User: A tyrosine on a helix is the only aromatic residue in this site on the EthD domain-containing protein from Pyricularia. How does the starting nanobody meet it?

Target sequence: MLSTTPSPVTIIAFVSRKPGTTLEDFKTYFETKHAPWVISLVEAGCGPQVLPLSYARYYLNDGRPATLPVGPGDYDAVSCVTFRDMQHRDAYLAEITKRYEAIGADEETFMDRSRLKVMTCSDMTW

Starting nanobody: DVQLVESGGGLVQAGGSLRLSCAASGFTHPELLTYWGRQAPGKGREWVSGILVIFDVPAYASSVKGRFTISRDNAKNTLYLQMNNLKPEDTALYYCARNVKSRGKSRYWGQGTQVTVSS

Predicted complex (target, then binder):
Amino acid sequence: MLSTTPSPVTIIAFVSRKPGTTLEDFKTYFETKHAPWVISLVEAGCGPQVLPLSYARYYLNDGRPATLPVGPGDYDAVSCVTFRDMQHRDAYLAEITKRYEAIGADEETFMDRSRLKVMTCSDMTW
Amino acid sequence: DVQLVESGGGLVQAGGSLRLSCAASGFTHPELLTYWGRQAPGKGREWVSGILVIFDVPAYASSVKGRFTISRDNAKNTLYLQMNNLKPEDTALYYCARNVKSRGKSRYWGQGTQVTVSS
Repeated sequence: MLSTTPSPVTIIAFVSRKPGTTLEDFKTYFETKHAPWVISLVEAGCGPQVLPLSYARYYLNDGRPATLPVGPGDYDAVSCVTFRDMQHRDAYLAEITKRYEAIGADEETFMDRSRLKVMTCSDMTW
Repeated sequence: DVQLVESGGGLVQAGGSLRLSCAASGFTHPELLTYWGRQAPGKGREWVSGILVIFDVPAYASSVKGRFTISRDNAKNTLYLQMNNLKPEDTALYYCARNVKSRGKSRYWGQGTQVTVSS
């Protein structure tokens, strides 16, 4: 049998800033406080082998005017967390689940959790 | 009138089993997280097992992994915890909790059900 390694799995999250915060403050907190802290919690819980292959954050407005208008309630960032396979993703998510109350409380300080959308992508093609 | 009501606790000998239930009612916002916690006398609250709902992936504290199984019955809006091979250190007040997708109050928990494991 000629089989291939399963395609990488990506969790995509669409994130809006907390009302009343600036884009600069939102980005600074996400990059310097929240994201590193979440990674450190996962590593402390299960070691480095459970960490994602990558954890990218794409900011949709870096303080410049948008080049393409989008509707009300636009997102401010898209995060992409990539794993080797579904088993790797599930191991990471188990660590997140254990700590979600604390992680969620931190999210409330800088993002609008009521608008958060999250999905898993496993059929990515080029 | 949002409620989380636990049941199924009791006195059981070490090595025994119990099944806890948590009935939810009155919720109008989508669930993000649902979990069981416990609090032993003289100790702080301990996270036991949970499900981050959108992924439907269960997670367990290391102290209960392999012995406890969390599950949900969406038709009954009920969360379960099957506890097998119980140990005296599992003695605690067990409570369920739910986080919902809401800009207002988003965190809820029940009053708990007592589990006592005798040697």

Model: That tyrosine is target Y100, and binder L33 rests against it. Binder CDR2 covers a hydrophobic patch including target I11, L93 and V118, while CDR3 faces charged and polar residues. Numbering is sequential along each chain, with no antibody scheme. None of these binders has been made or assayed, so all structures and outcomes are predictions.

User: What does R107Y do in CDR3?

Model: The predicted effect is neutral. Tyrosine gives up the salt bridge to target E101 but still lies against it, and binder N99 gains a hydrogen bond to target R113, perhaps compensating. The starting design remains the parent, the best so far, on which each mutation is made.

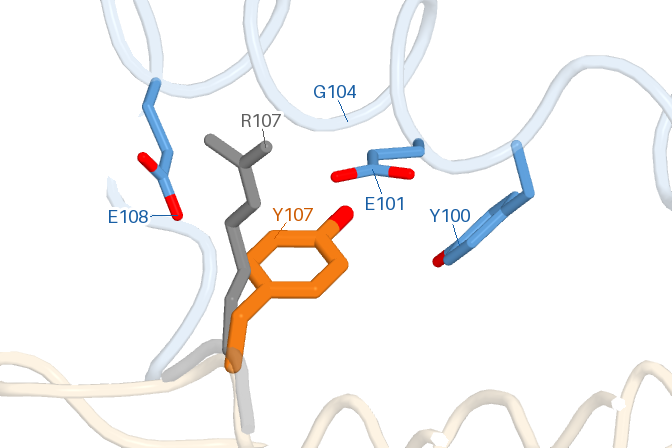
R107Y, with the old side chain gray, the new one orange, and target Y100, E101, G104 and E108 blue. Dashes in these pictures mark polar contacts in a single prediction; the text follows the consensus of the predictions, so the two can differ.

User: And S106Y, next door?

Model: It ranks about the same, so the parent stays. Serine's hydrogen bond to target E108 gives way to glancing contacts with E108 and R113, suggesting that this bond matters little here.

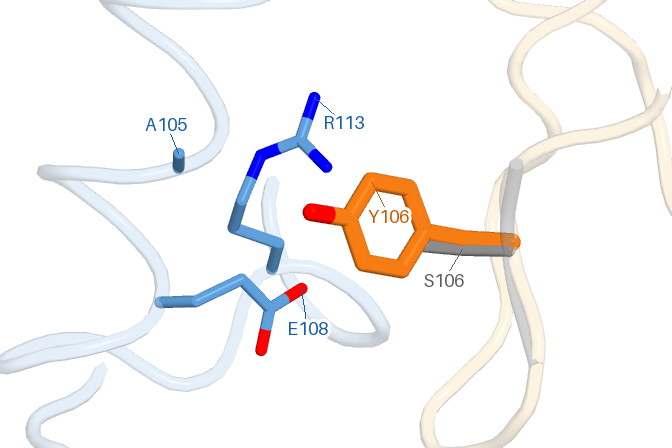
S106Y with target A105, E108 and R113.

User: What about G50H in CDR2?

Model: The design ranks far lower. Glycine just grazes target T97, and with histidine the binder cannot be placed reliably. There may be no room for the ring.

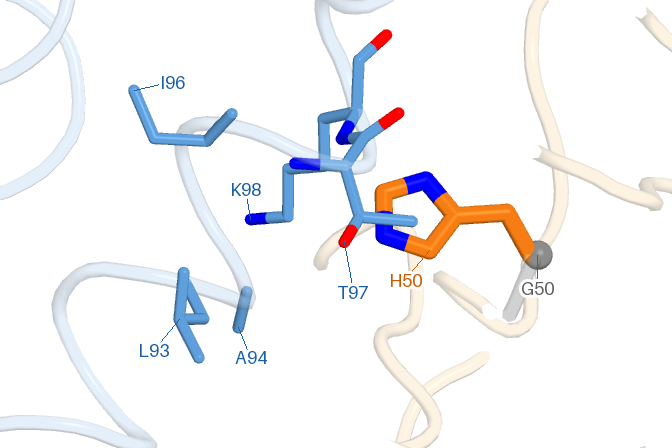
G50H laid onto the parent's pose, near target L93, I96 and T97.

User: How does K101W in CDR3 fare?

Model: The predicted effect is strongly negative. Lysine lies against target S114 and hydrogen-bonds to the backbone of L116. Tryptophan leaves the binding arrangement uncertain, possibly because a rigid ring cannot follow lysine's slender path.

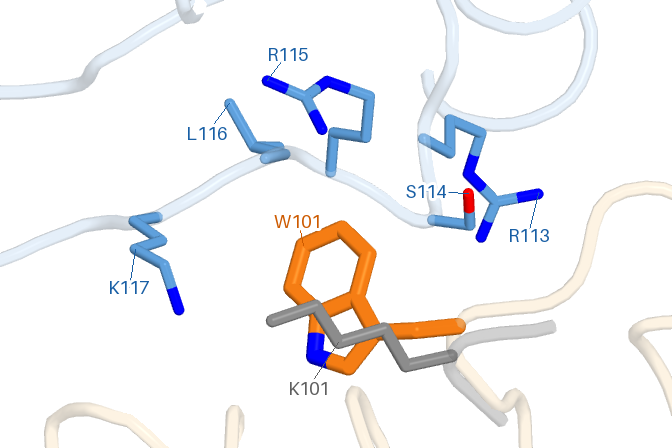
K101W with target R113 through K117.

User: What happens with I54D in CDR2?

Model: The modelled interaction gets stronger, and this becomes the parent. Aspartate touches target V118 as isoleucine does, while binder L32 gains contact with target R113, and binder L52 with target I96. Aspartate forms no salt bridge, so the benefit may come from a small resettling of the interface.

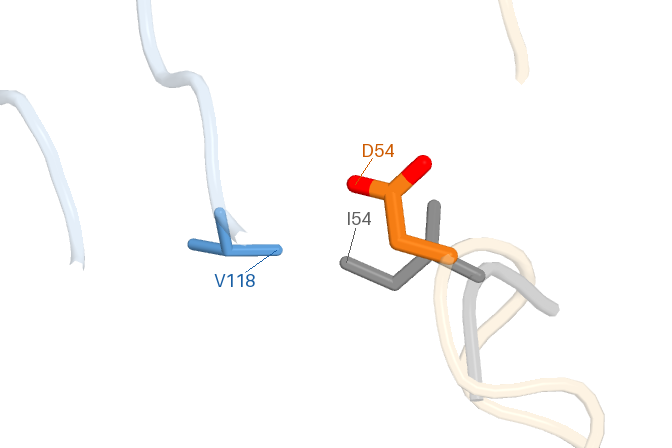
I54D beside target V118.

User: And T34V/N99H, in CDR1 and CDR3?

Model: The pair ranks higher and is carried forward. Histidine keeps asparagine's hydrogen bonds to target E101 and R113, and adds packing against both, plus Y100 and G104. Binder S106 gains a backbone hydrogen bond to target E108, and binder R107 settles against target A105 and E108. Position 34 has no steady target contact either way. The polar ring is a plausible cause, but neither mutation is isolated.

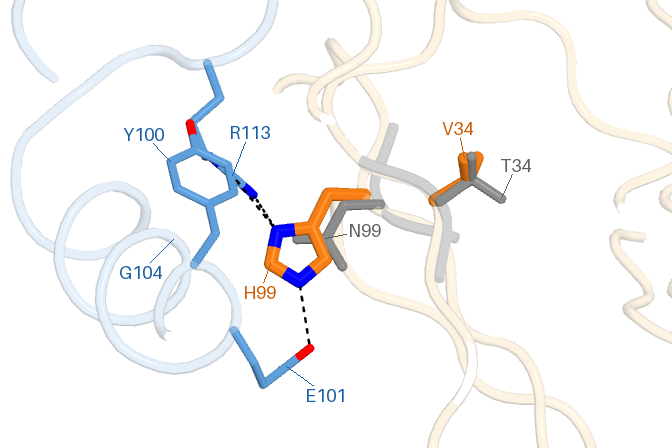
T34V/N99H with target Y100, E101, G104 and R113.

User: What does R107Y do on this parent?

Model: Now the modelled interaction gets much weaker. Arginine here forms salt bridges with both target E101 and E108, whereas tyrosine only touches and hydrogen-bonds to E101. Binder H99 also loses its hydrogen bond to E101. A once neutral mutation probably turns costly because arginine now does more.

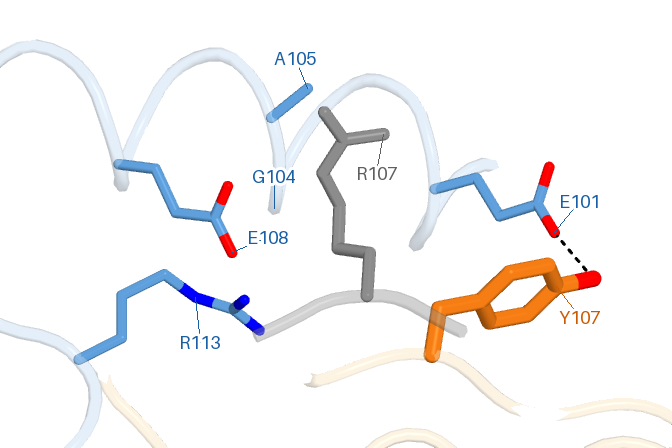
R107Y with target E101, A105, E108 and R113.

User: How about G50Q?

Model: It ranks far lower. Glycine's light touch on target T97 gives way to a complex with no dependable geometry. Flexible glutamine fares like histidine, again suggesting tight space.

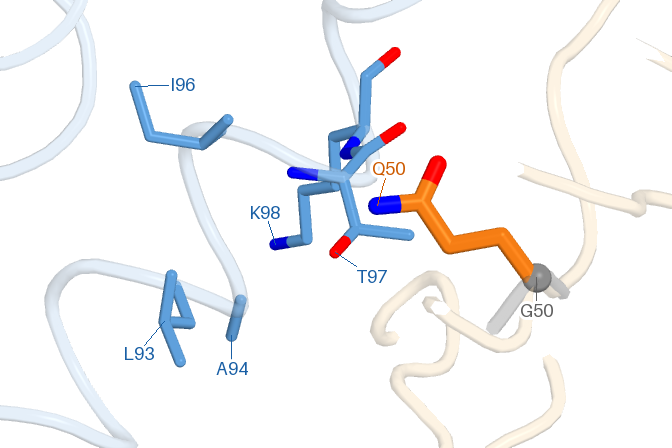
G50Q overlaid on the parent's pose, near target A94, T97 and K98.

User: What comes of L33G in CDR1?

Model: The predicted effect is positive, and G33 joins the parent. Most of leucine's contact with target Y100 disappears, but binder W47 gains a hydrogen bond to the backbone of target T97. Binder R107 adds contact with target G104 and a backbone hydrogen bond to E108. Removing bulk may let the surrounding residues seat better.

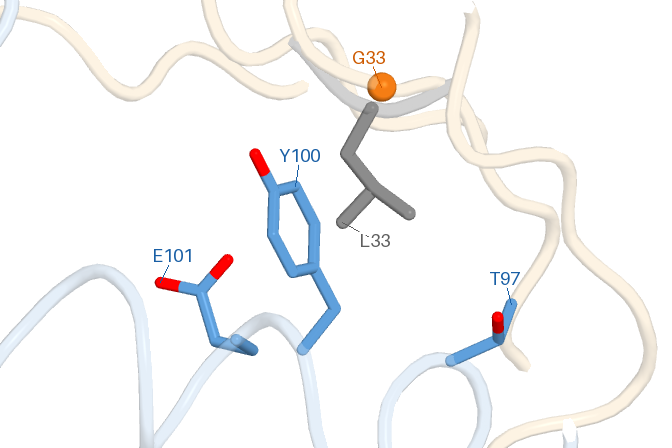
L33G with target T97, Y100 and E101.

User: And G33V/H99D?

Model: This design ranks lower. Valine restores packing against target Y100. Aspartate forms a salt bridge with target R113, but loses histidine's packing and puts a negative charge near target E108. Repulsion and renewed bulk could both contribute, and the pair does not separate them.

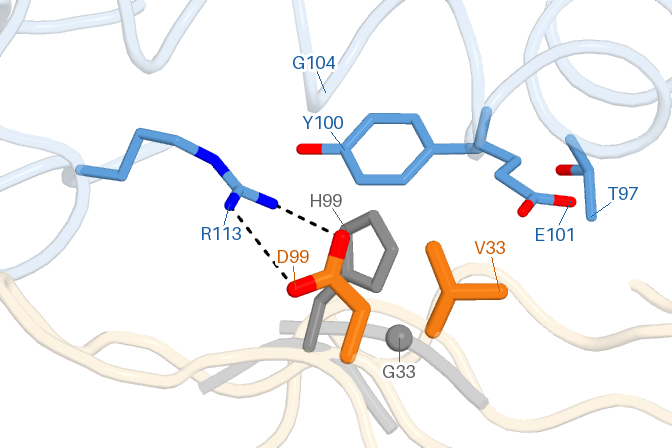
G33V/H99D with target T97, Y100, E101 and R113.

User: What does L32I do in CDR1?

Model: The modelled interaction gets weaker. Leucine leans on target R113, while isoleucine also reaches Y100 and L116. These added contacts do not explain the decline.

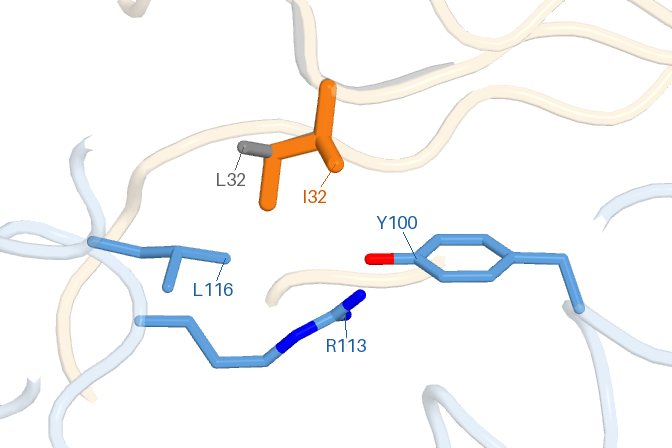
L32I with target Y100, R113 and L116.

User: What about G50S/F55A, both in CDR2?

Model: The predicted effect is strongly negative. In the parent, G50 skims target T97 and F55 covers target I11, L93 and V118. The variant has no trustworthy placement, and either crowding or lost hydrophobic contact could be responsible.

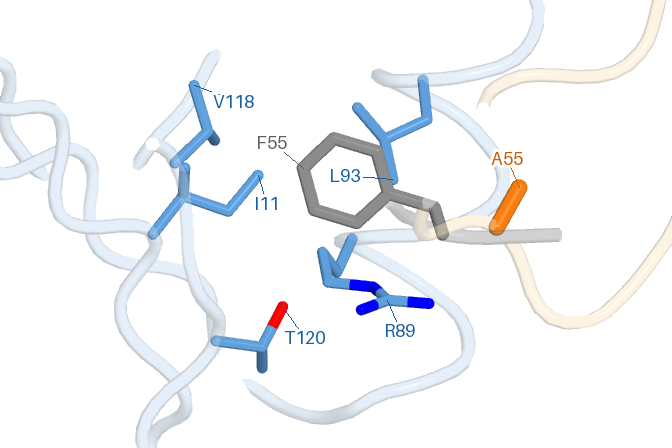
F55A from G50S/F55A, laid onto the parent's pose, with target I11, L93 and V118.

User: How does D54E compare?

Model: The ranking is essentially unchanged, so D54 stays. Longer glutamate rests against target V118, which aspartate only brushes in this parent, but binder W47 loses its hydrogen bond to target T97. Either acid seems acceptable.

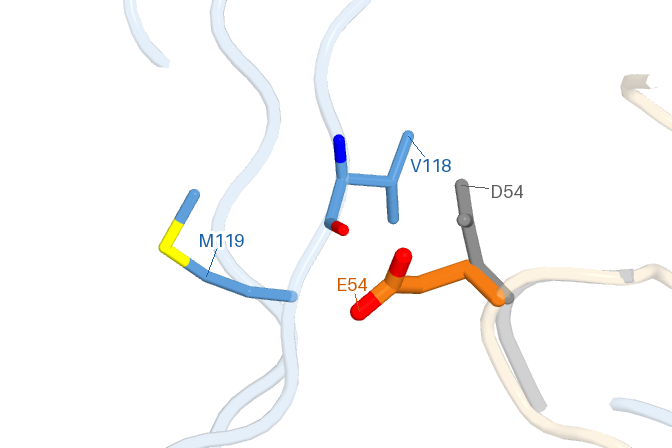
D54E with target V118 and M119.

User: And K101Q?

Model: It ranks lower. Glutamine keeps both the contact with target S114 and the hydrogen bond to the L116 backbone, so the contacts offer no explanation. Lysine's positive charge, which tryptophan also lacks, may matter.

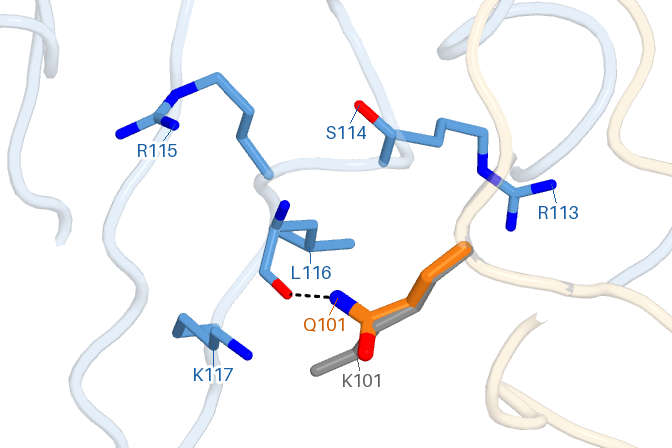
K101Q with target R113 through K117.

User: What happens with L32W?

Model: The modelled interaction gets far weaker. Tryptophan extends leucine's contact with target R113 to Y100 and L116, but binder H99 loses its packing and hydrogen bond with R113. The large ring may disturb that pairing. As with isoleucine, touching more of the target brings no benefit.

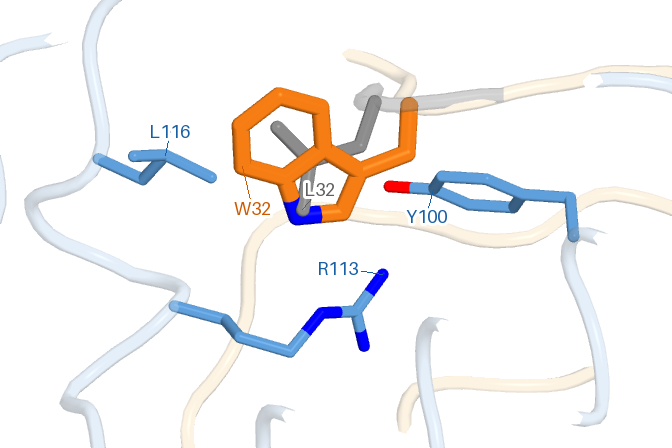
L32W with target Y100, R113 and L116.

User: How does G33W/H99V fare?

Model: It ranks much lower. Tryptophan lies against target Y100 and E101 and hydrogen-bonds to the T97 backbone, but valine retains only a faint touch on R113 from histidine's network. Binder R107 also ends up near target R113, a like charge. Either mutation could account for the loss.

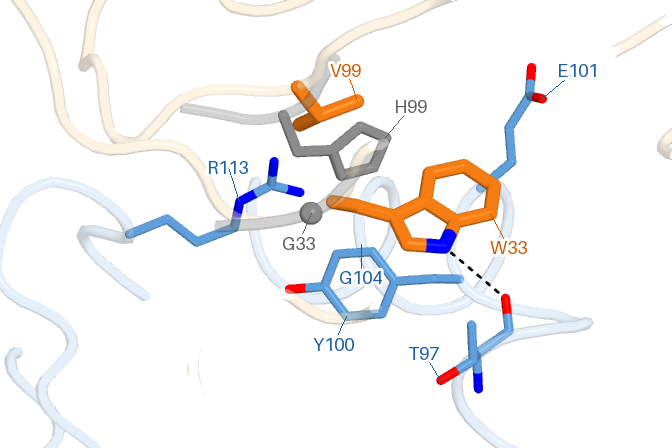
G33W/H99V with target T97, Y100, E101 and R113.

User: And F55A alone?

Model: The predicted effect is large and negative. Phenylalanine's packing against target I11, L93 and V118 vanishes, and a backbone hydrogen bond to target R89 appears instead. Covering that nonpolar patch seems important. This mutation could explain the G50S/F55A result by itself, leaving serine's effect unknown.

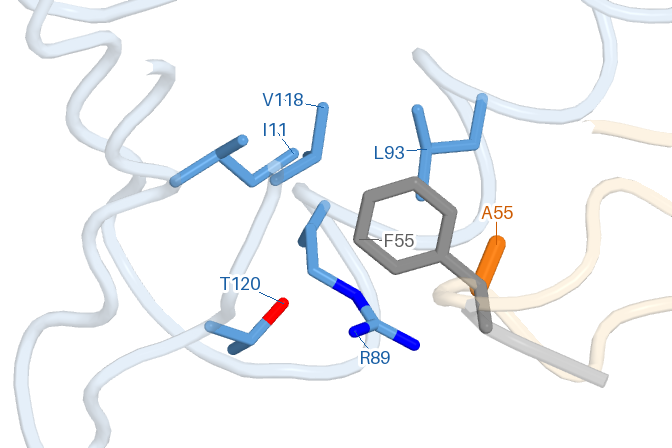
F55A with target I11, R89, L93 and V118.

User: Which design is best overall?

Model: The one carrying L33G/T34V/I54D/N99H ranks far higher than the start, and its interface is predicted with confidence.

Final nanobody: DVQLVESGGGLVQAGGSLRLSCAASGFTHPELGVYWGRQAPGKGREWVSGILVDFDVPAYASSVKGRFTISRDNAKNTLYLQMNNLKPEDTALYYCARHVKSRGKSRYWGQGTQVTVSS

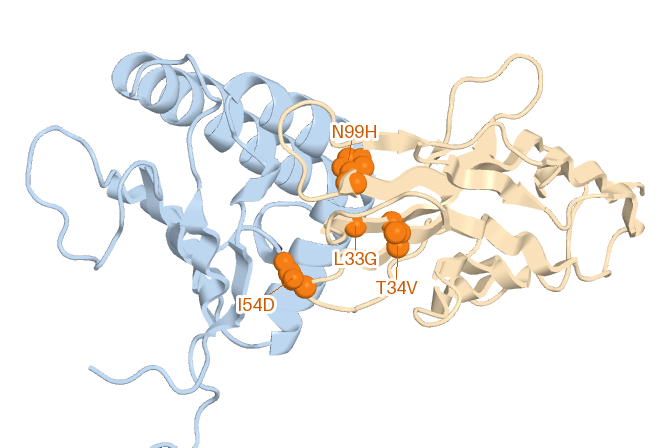
The whole final complex, with the target pale blue, the binder pale orange, and side chains that differ from the start as orange spheres.

User: What does this target want from a binder?

Model: The predictions favor a large hydrophobic side chain at binder position 55, here phenylalanine, over target I11, L93 and V118. In CDR3, they favor R107 pairing with target E101 and E108, and K101 reaching the target L116 backbone. H99, introduced together with V34, supplies a polar ring that packs against target Y100 and hydrogen-bonds to E101 and R113. Binder Y35, W47 and L52 also line the target helix, though no mutation probes them.

Around these contacts, the predictions favor glycine at binder positions 33 and 50, leucine at 32, and either acid at 54. They disfavor bulk at 50, isoleucine or tryptophan at 32, trimming F55 to alanine, and giving up the positive side chain at 101, or at 107 once it reaches both target glutamates.